The target is a soluble adenylyl cyclase-like protein from Sphingobacteriaceae, or possibly one domain of it.

Target sequence: MNQTFTKQVIAYLTNRKRELEETILHIDNTIAFLSASSIKPLSASLSSDNEVQQVRDDKRKTKAKLKQENTFSSKFKLDKKIAYVLTKIGNGFKDDIVAELHALQPELDIHKLEKFIAVRLSYLLKIGAIQGRKILRRYEYSLFE

Starting minibinder sequence: NDSELDEFLKLLEDYDFSEEEAEEIKKNARSLFYVVKLLLKEGIDKKEIIKIIKQLIKEFKEKADGAQAYFYILFLEWLLDWVKKQ

Here is the predicted structure of the unmutated complex.
């Protein structure tokens, strides 16, 4: 009887240990992921106090505009690819930009490309890096001059 | 539910990620999903979890560079919608 109870306790503790180890692994992975995405330099919070940083932030927002891009490379970051297309076509809706990029990289899945472009255009418009005007229910995008 | 996430993660098959990159993305996505489920199970306020996910999406959109970062934005938007339905 005592051996049977001890064996049951050991089995329970072994299983509980395994469950805790899995939880710790997921927690550790999540901490690492969030730290890589959210780490702010300690010195940035301490040294770059107020007045100069606020002025620079305003100037950086003004100067965060996408630049014209006259050449294309498949290795460009997505912002540069969007800048190339908008330089080429002048103005375009999301679907126009997707069609141009898919023509340049036909190996890409057009539906996934559309999702990436939609997210990125929305962001670029929000931060003032590109222009957009609403025509009916659609945005027409362009670079700043 | 892990099957919902696995369905979302099939999108990785259609991108030009290396096997190593794809496995890293899957690992991070699965762990974050597990932790969000754990927080909900432990009674953490759903509104606070939503707030955190929204902040992560904002930070990724502001800093995003490269295909991995754009995929994480898609995942975080999927996760946000999943949490809202709970």
């Amino acid at each position: 009887m005592n051996q049977t109870f001890t064996k049951q306790v050991i089995a329970y503790l072994t299983n509980r240990k395994r469950e805790l180890e899995e939880t710790i692994l997921h927690i550790d992975n999540t901490i690492a992921f969030l730290s890589a995405s959210s780490i702010k330099p300690l010195s940035a919070s301490l040294s770059s106090d107020n007045e100069v940083q606020q002025v620079r932030d305003d100037k950086r927002k003004t100067k965060a505009k996408l630049k014209q891009e006259n050449t294309f490379s498949s290795k460009f970051k997505l912002d540069k690819k969007i800048a190339y297309v908008l330089t080429k076509i002048g103005n375009g809706f999301k679907d126009d930009i997707v069609a141009e990029l898919h023509a340049l990289q036909p190996e890409l899945d057009i539906h996934k490309l559309e999702k990436f472009i939609a997210v990125r255009l929305s962001y670029l418009l929000k931060i003032g890096a590109i222009q957009g005007r609403k025509i009916l229910r659609r945005y027409e995008y362009s670079l700043f001059e | 539910n892990d099957s919902e996430l696995d369905e979302f993660l099939k999108l990785l098959e259609d991108y030009d990620f290396s096997e190593e990159e794809a496995e890293e993305i899957k690992k991070n996505a699965r762990s974050l999903f597990y932790v969000v489920k754990l927080l909900l199970k432990e009674g953490i306020d759903k509104k606070e979890i939503i707030k955190i996910i929204k902040q992560l999406i904002k930070e990724f959109k502001e800093k995003a560079d490269g295909a991995q970062a754009y995929f994480y934005i898609l995942f975080l938007e999927w996760l946000l919608d999943w949490v809202k339905k709970q």

Every structure and binding outcome described here is a computational prediction, and none comes from an assay.

The first variant changes Leu32 to Lys in the binder's second helix. After this change, the binder is predicted to hold the target far more loosely than the starting design does. Leu32 only grazes the target's Thr30 and Phe33, yet with lysine there the model finds no reliable placement for the binder. A charge may be costly beside this largely nonpolar surface, or leucine may support the binder's own fold. The starting design remains the incumbent, the best design so far.

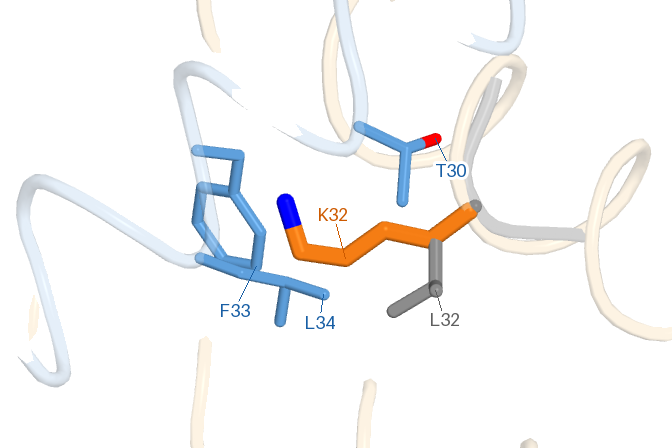
Leu32 to Lys, laid onto the earlier pose near the target's Thr30, Phe33 and Leu34, with the old side chain gray, the new one orange and target residues blue. These views use one predicted model apiece and draw its polar contacts as dashes; the discussion ignores those that don't recur across predictions.

Changing Leu38 to Tyr, farther along the same helix, leaves predicted affinity about as it is. Leucine lies at the fringe of the target's Thr23 and Ile27, whereas the larger tyrosine packs against Thr23. The binder shifts, and its Asn28 gains a hydrogen bond to the target's Asn29, but its Ser31 and Val35 lose their contacts with Thr30. The gains and losses appear to cancel, and Leu38 stays.

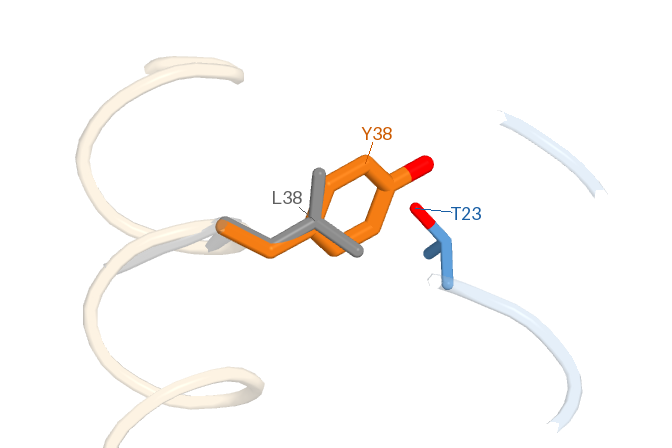
Leu38 to Tyr beside the target's Thr23, with the old binder laid onto the new pose.

As for Lys63 to Asn, in the third helix, the binder is expected to bind about as well as before. Lysine brushes the target's Ser37, and asparagine, in a different pose, brushes Lys40. Neither makes a firm contact, so there seems little to win or lose here. The incumbent is unchanged.

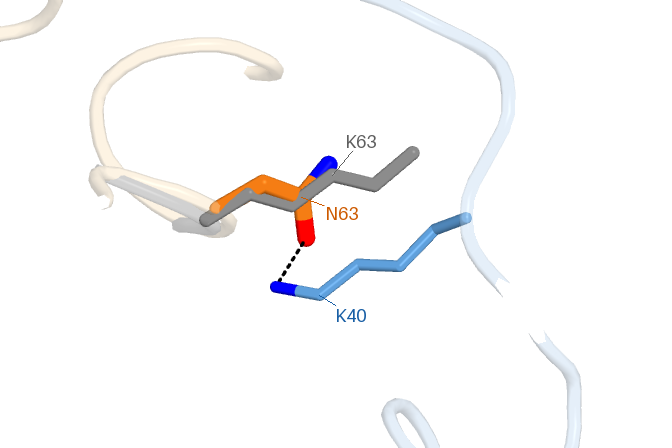
Lys63 to Asn near the target's Lys40, with the old binder laid onto the new pose.

After the change of Asp14 to Gln in the first helix, the binder is predicted to hold the target more tightly than the incumbent does. Aspartate has no consistent partner. Glutamine packs against the target's Leu78 and Phe116, and its backbone forms a hydrogen bond with the backbone of Leu78.

The pose shifts and neighboring binder residues join in: Leu11 meets Phe116, the backbone of Glu13 bonds to Lys77, and Tyr15 rests against Arg120. A longer, neutral side chain plausibly lies against nonpolar groups more easily than a short, charged one, letting this whole stretch settle onto the target. This variant becomes the incumbent.

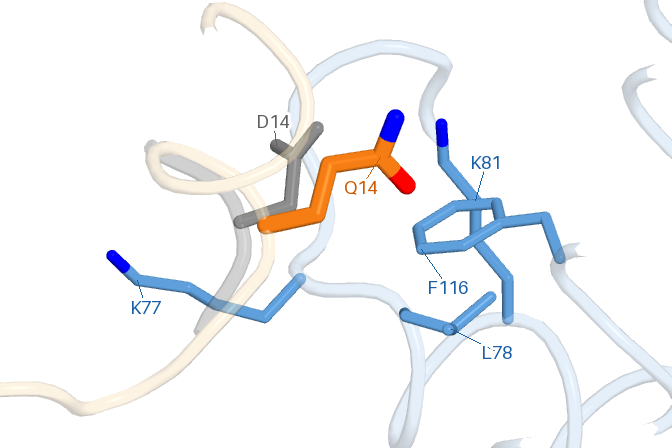
Asp14 to Gln among the target's Lys77, Leu78, Lys81 and Phe116, with the old binder laid onto the new pose.

Changing Gln68 to Arg in the fourth helix weakens predicted affinity. Neither residue keeps a lasting contact with the target, although the binder's nearby Tyr70 loses its packing against the target's Ser122. The effect may be indirect, and the contacts do not establish its cause. Gln68 is retained.

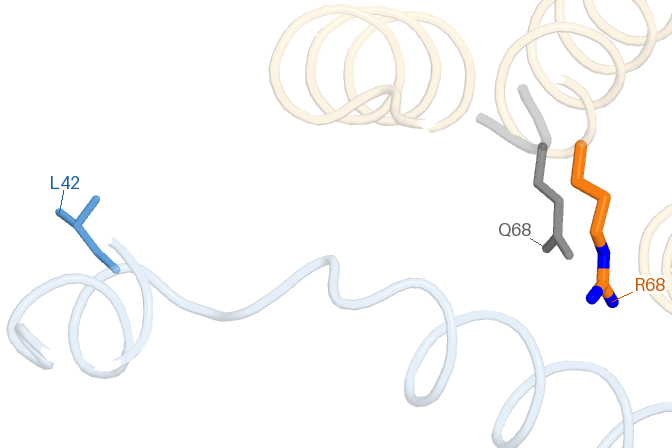
Gln68 to Arg, shown with the target's Leu42.

With Gln14 changed to Lys, the binder ends up binding worse in the model. Glutamine's contacts with the target's Leu78 and Phe116 disappear, and lysine merely skims Leu108 in a shifted pose. The contacts made by the binder's Leu11, Glu13 and Tyr15 go too. Lysine is long enough to reach, but its charge may be unwelcome near the target's Lys77 and Lys81. Since aspartate also fails to engage this patch, neutrality seems to matter, and the incumbent keeps Gln14.

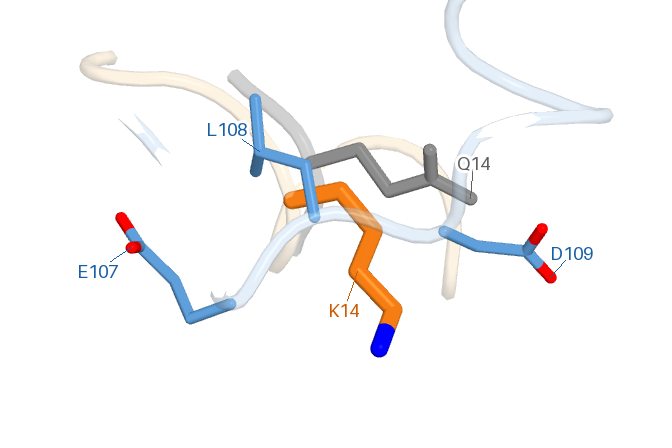
Gln14 to Lys near the target's Glu107, Leu108 and Asp109, with the old binder laid onto the new pose.

After Ala67 is changed to Ser in the fourth helix, the computed hold on the target is tighter than the incumbent's. Alanine packs against the target's Tyr123. Serine preserves that packing and adds a hydrogen bond to Arg120. The likely benefit is that a hydroxyl supplies a partner for arginine while adding very little bulk. Ser67 joins Gln14 in the new incumbent.

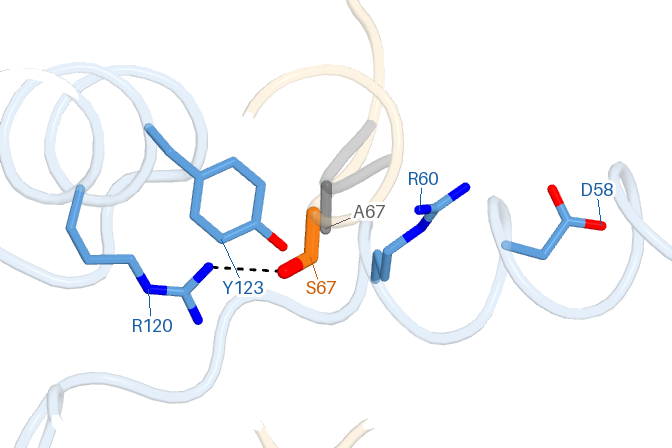
Ala67 to Ser among the target's Asp58, Arg60, Arg120 and Tyr123.

Changing Lys63 to Asn, now on this incumbent, lowers predicted affinity. Here lysine donates a hydrogen bond to the backbone of the target's Ser38, while the shorter asparagine has only a glancing contact with Lys40. The same change was neutral in the starting design, where lysine had no such bond to lose. The cost of a substitution can thus depend on the design that receives it. Lys63 stays.

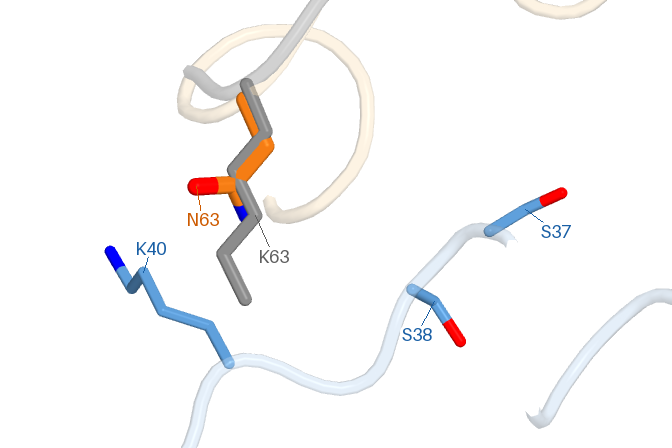
Lys63 to Asn near the target's Ser37, Ser38 and Lys40.

As for Glu13 to Asp, in the first helix, modelled binding is about as good as before. Both residues bond to the target's Lys77 through their own backbone. Shortening the side chain preserves that bond and the negative charge, which fits the lack of effect. The incumbent keeps Glu13.

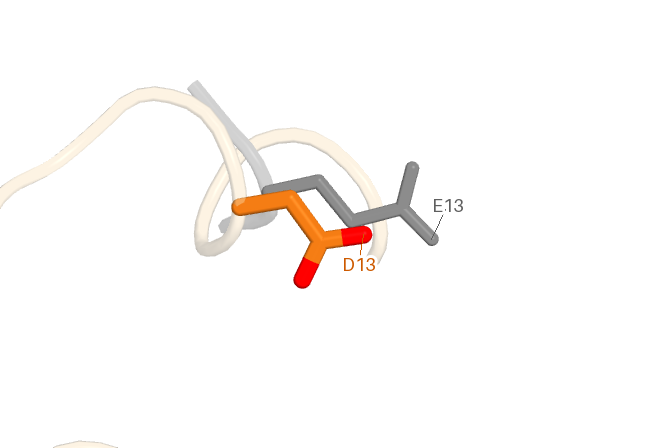
Glu13 to Asp, with no target residue close enough to be drawn.

After the change of Lys63 to Arg, the binder is expected to hold the target more loosely than the incumbent does. Arginine keeps the positive charge but loses the hydrogen bond to the backbone of the target's Ser38, making only light contact with Ser38 and Ile39. Charge alone is evidently insufficient, and lysine's compact amino tip may fit better than a broad guanidinium group. The change is dropped.

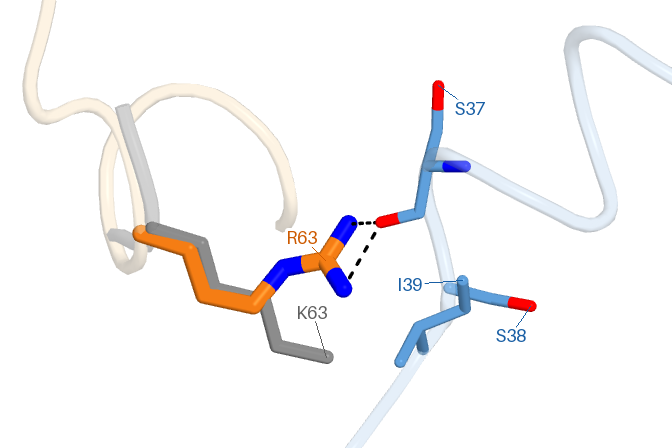
Lys63 to Arg near the target's Ser37, Ser38 and Ile39.

Changing Lys27 to Glu in the second helix sharply weakens predicted affinity. Locally the exchange looks attractive, since lysine scarcely reaches the target's Asn29 and glutamate forms a hydrogen bond with it. However, the pose shifts: the binder's Gln14 and Tyr15 both come off Phe116, and the backbone of its Leu32 loses a bond to Thr30. The new bond seems a poor trade for these wider losses, and Lys27 is retained.

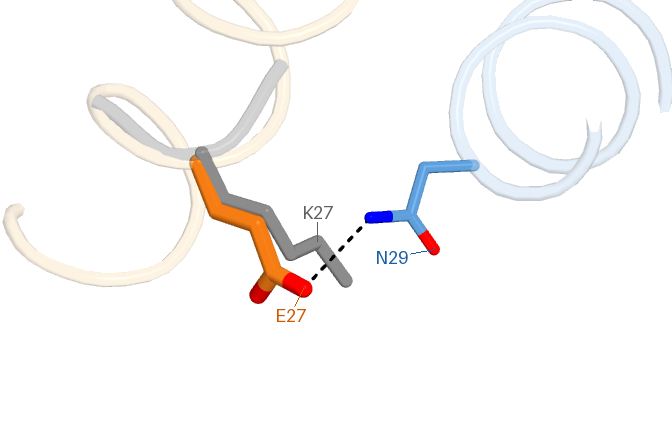
Lys27 to Glu beside the target's Asn29.

As for Tyr15 to Glu, in the loop after the first helix, the binder is predicted to bind worse. Tyrosine packs against the target's Phe116 and Arg120. Glutamate still touches Phe116, forms a salt bridge with Arg120 and bonds to Lys77 through its backbone. Elsewhere, the binder's Leu32 loses its bond to Thr30 and its Tyr70 leaves Ser122. An exposed salt bridge competes with water and may not repay the loss of tyrosine's fit. Tyr15 stays.

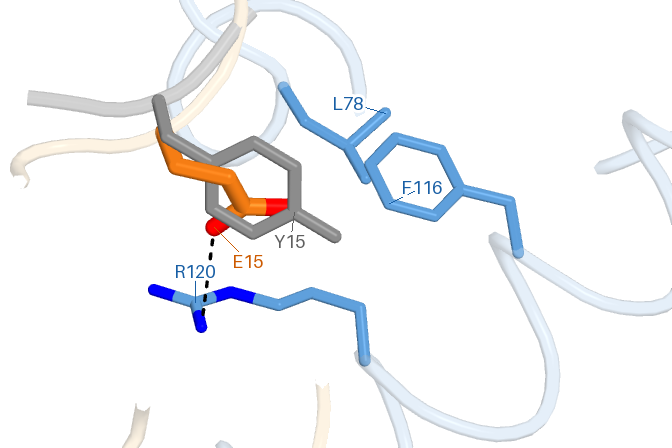
Tyr15 to Glu near the target's Leu78, Phe116 and Arg120.

After Glu13 is changed to Tyr, the modelled hold on the target is looser than the incumbent's. The backbone bond to the target's Lys77 survives, so the contacts do not explain the decline. Because aspartate is tolerated here, one possibility is that a negative charge helps at a distance near this lysine-rich region. The incumbent stands.

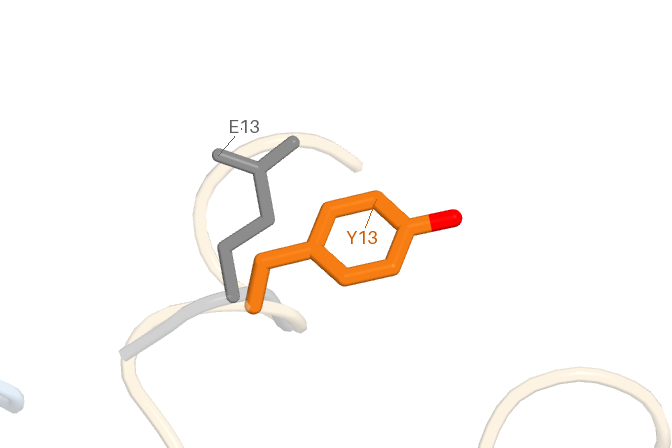
Glu13 to Tyr, with no target residue near enough to be drawn.

Changing Gly66 to Ser, in the loop before the fourth helix, greatly improves predicted affinity. Glycine lies at the edge of the target's Arg60 and Tyr123, and serine only brushes Tyr123, so no new contact accounts for the gain. Serine allows fewer backbone conformations than glycine and might steady the loop leading into Ser67, though that is an inference. The new incumbent carries Gln14, Ser66 and Ser67.

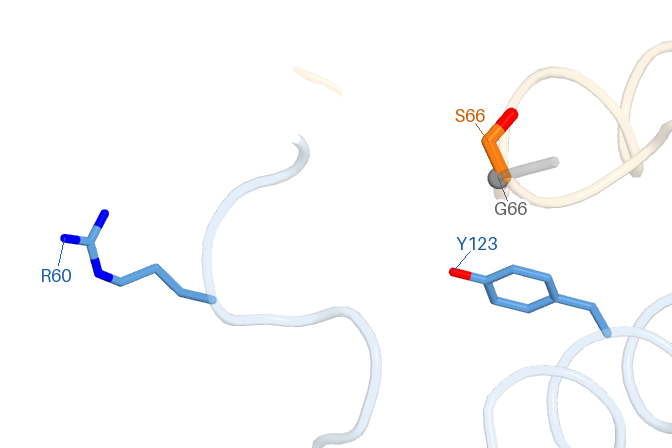
Gly66 to Ser near the target's Arg60 and Tyr123.

With Asn28 changed to Phe in the second helix, the binder ends up with weaker computed binding. Asparagine packs against the target's Phe33. Phenylalanine touches both Phe33 and Asn29, but the backbone bond from the binder's Leu32 to Thr30 is lost. The bulky ring may disturb how this helix sits, even as it covers more surface. Asn28 is kept.

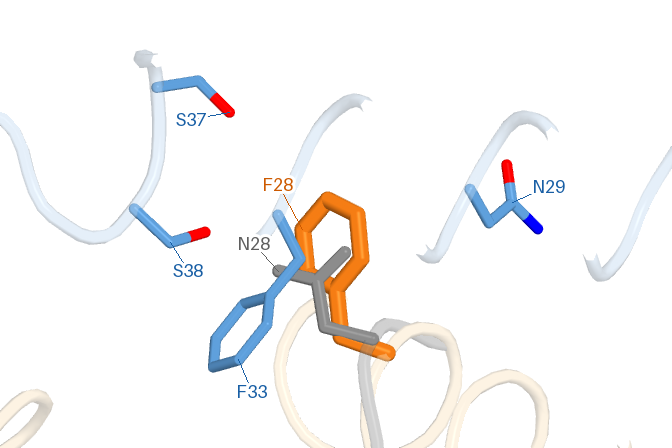
Asn28 to Phe among the target's Asn29, Phe33, Ser37 and Ser38.

After the change of Tyr15 to Phe, the binder is predicted to hold the target far more loosely than the incumbent does. In this design tyrosine packs against the target's Phe116 and Arg120, and its backbone bonds to Lys77. Phenylalanine retains only the Arg120 contact, while the binder's Gln14 loses Phe116 and its Tyr70 loses Ser122.

The only chemical difference is a hydroxyl, which has no evident bond of its own to the target. Taken with the glutamate variant, this suggests that the ring and its polar tip together help position the segment. Tyr15 remains.

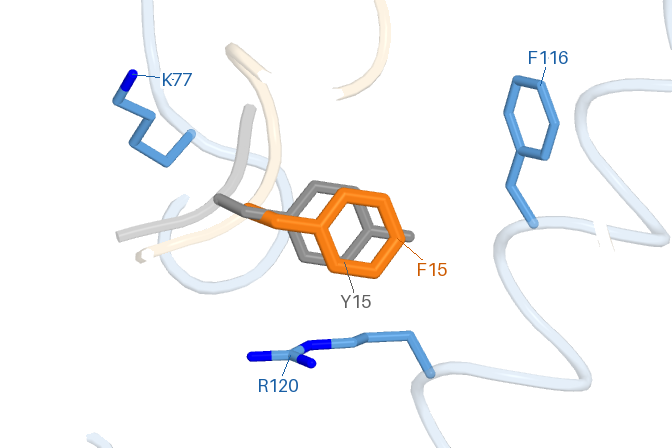
Tyr15 to Phe near the target's Lys77, Phe116 and Arg120.

Changing Lys63 to Phe reduces predicted affinity. Lysine both packs against the target's Ser38 and bonds to its backbone. Phenylalanine packs against Ile39 and Pro41 instead, and its ring cannot donate that hydrogen bond. As with asparagine and arginine, giving up the Ser38 bond is the likely cost, and the incumbent is unchanged.

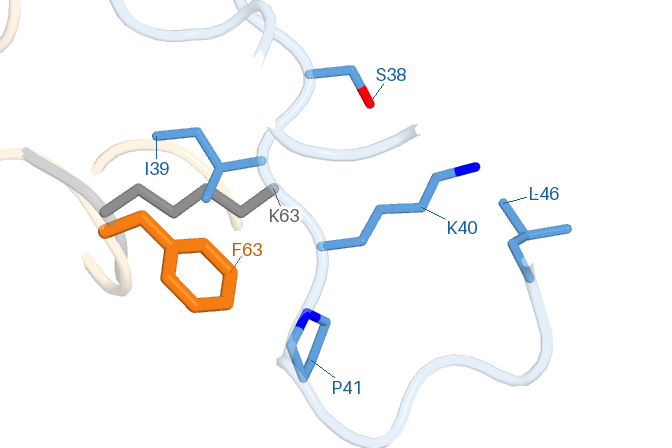
Lys63 to Phe among the target's Ser38, Ile39, Lys40, Pro41 and Leu46.

The best design overall combines Asp14 to Gln, Gly66 to Ser and Ala67 to Ser. It is predicted to bind far better than the starting design, with a confidently modelled interface.

Final sequence: NDSELDEFLKLLEQYDFSEEEAEEIKKNARSLFYVVKLLLKEGIDKKEIIKIIKQLIKEFKEKADSSQAYFYILFLEWLLDWVKKQ

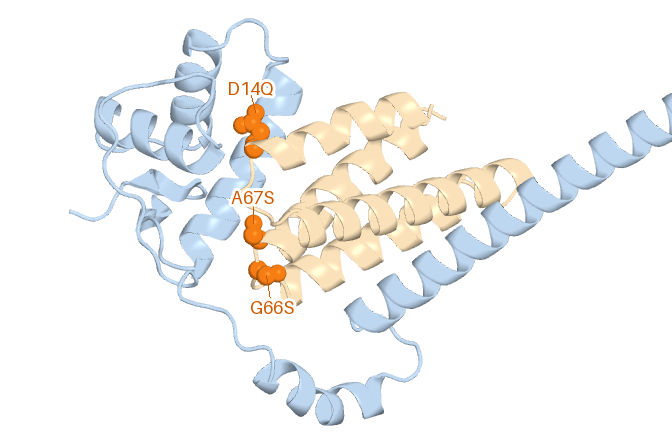
The whole final complex, with the target pale blue, the binder pale orange and the side chains that differ from the start as orange spheres.

The predictions favor a binder that engages two regions of this target. One is the helical face from Glu22 to Ser37. Here the binder's Ser31 and Tyr34 supply hydroxyl-bearing side chains and hydrogen bonds, Val35 and Leu56 provide nonpolar packing, and Asn28, Phe60 and Tyr72 gather around the target's Phe33. Most of these positions are untested, so their roles rest on the structure alone. Leucine is preferred to lysine at binder position 32, and lysine at 63 reaches the backbone of the target's Ser38.

The other region comprises the target's Lys77, Leu78 and the helix from Lys115 to Lys126. It favors neutral glutamine at binder position 14 and tyrosine at 15, packed with Leu11 around Phe116, and an acidic residue at 13. Small, polar serines suit positions 66 and 67 near Tyr123, the latter bonding to Arg120. The binder's Tyr70 and Leu74 add packing along this helix, and its Asp81 pairs with Lys115.

The predictions argue against charged residues at binder position 14, lysine at 32, glutamate at 27, arginine at 68, the aromatic rings tried at 13 and 28, and replacing Tyr15 or Lys63 even with a close relative. Above all, they favor keeping both regions seated, since a new local contact repeatedly fails to pay when established contacts are lost elsewhere.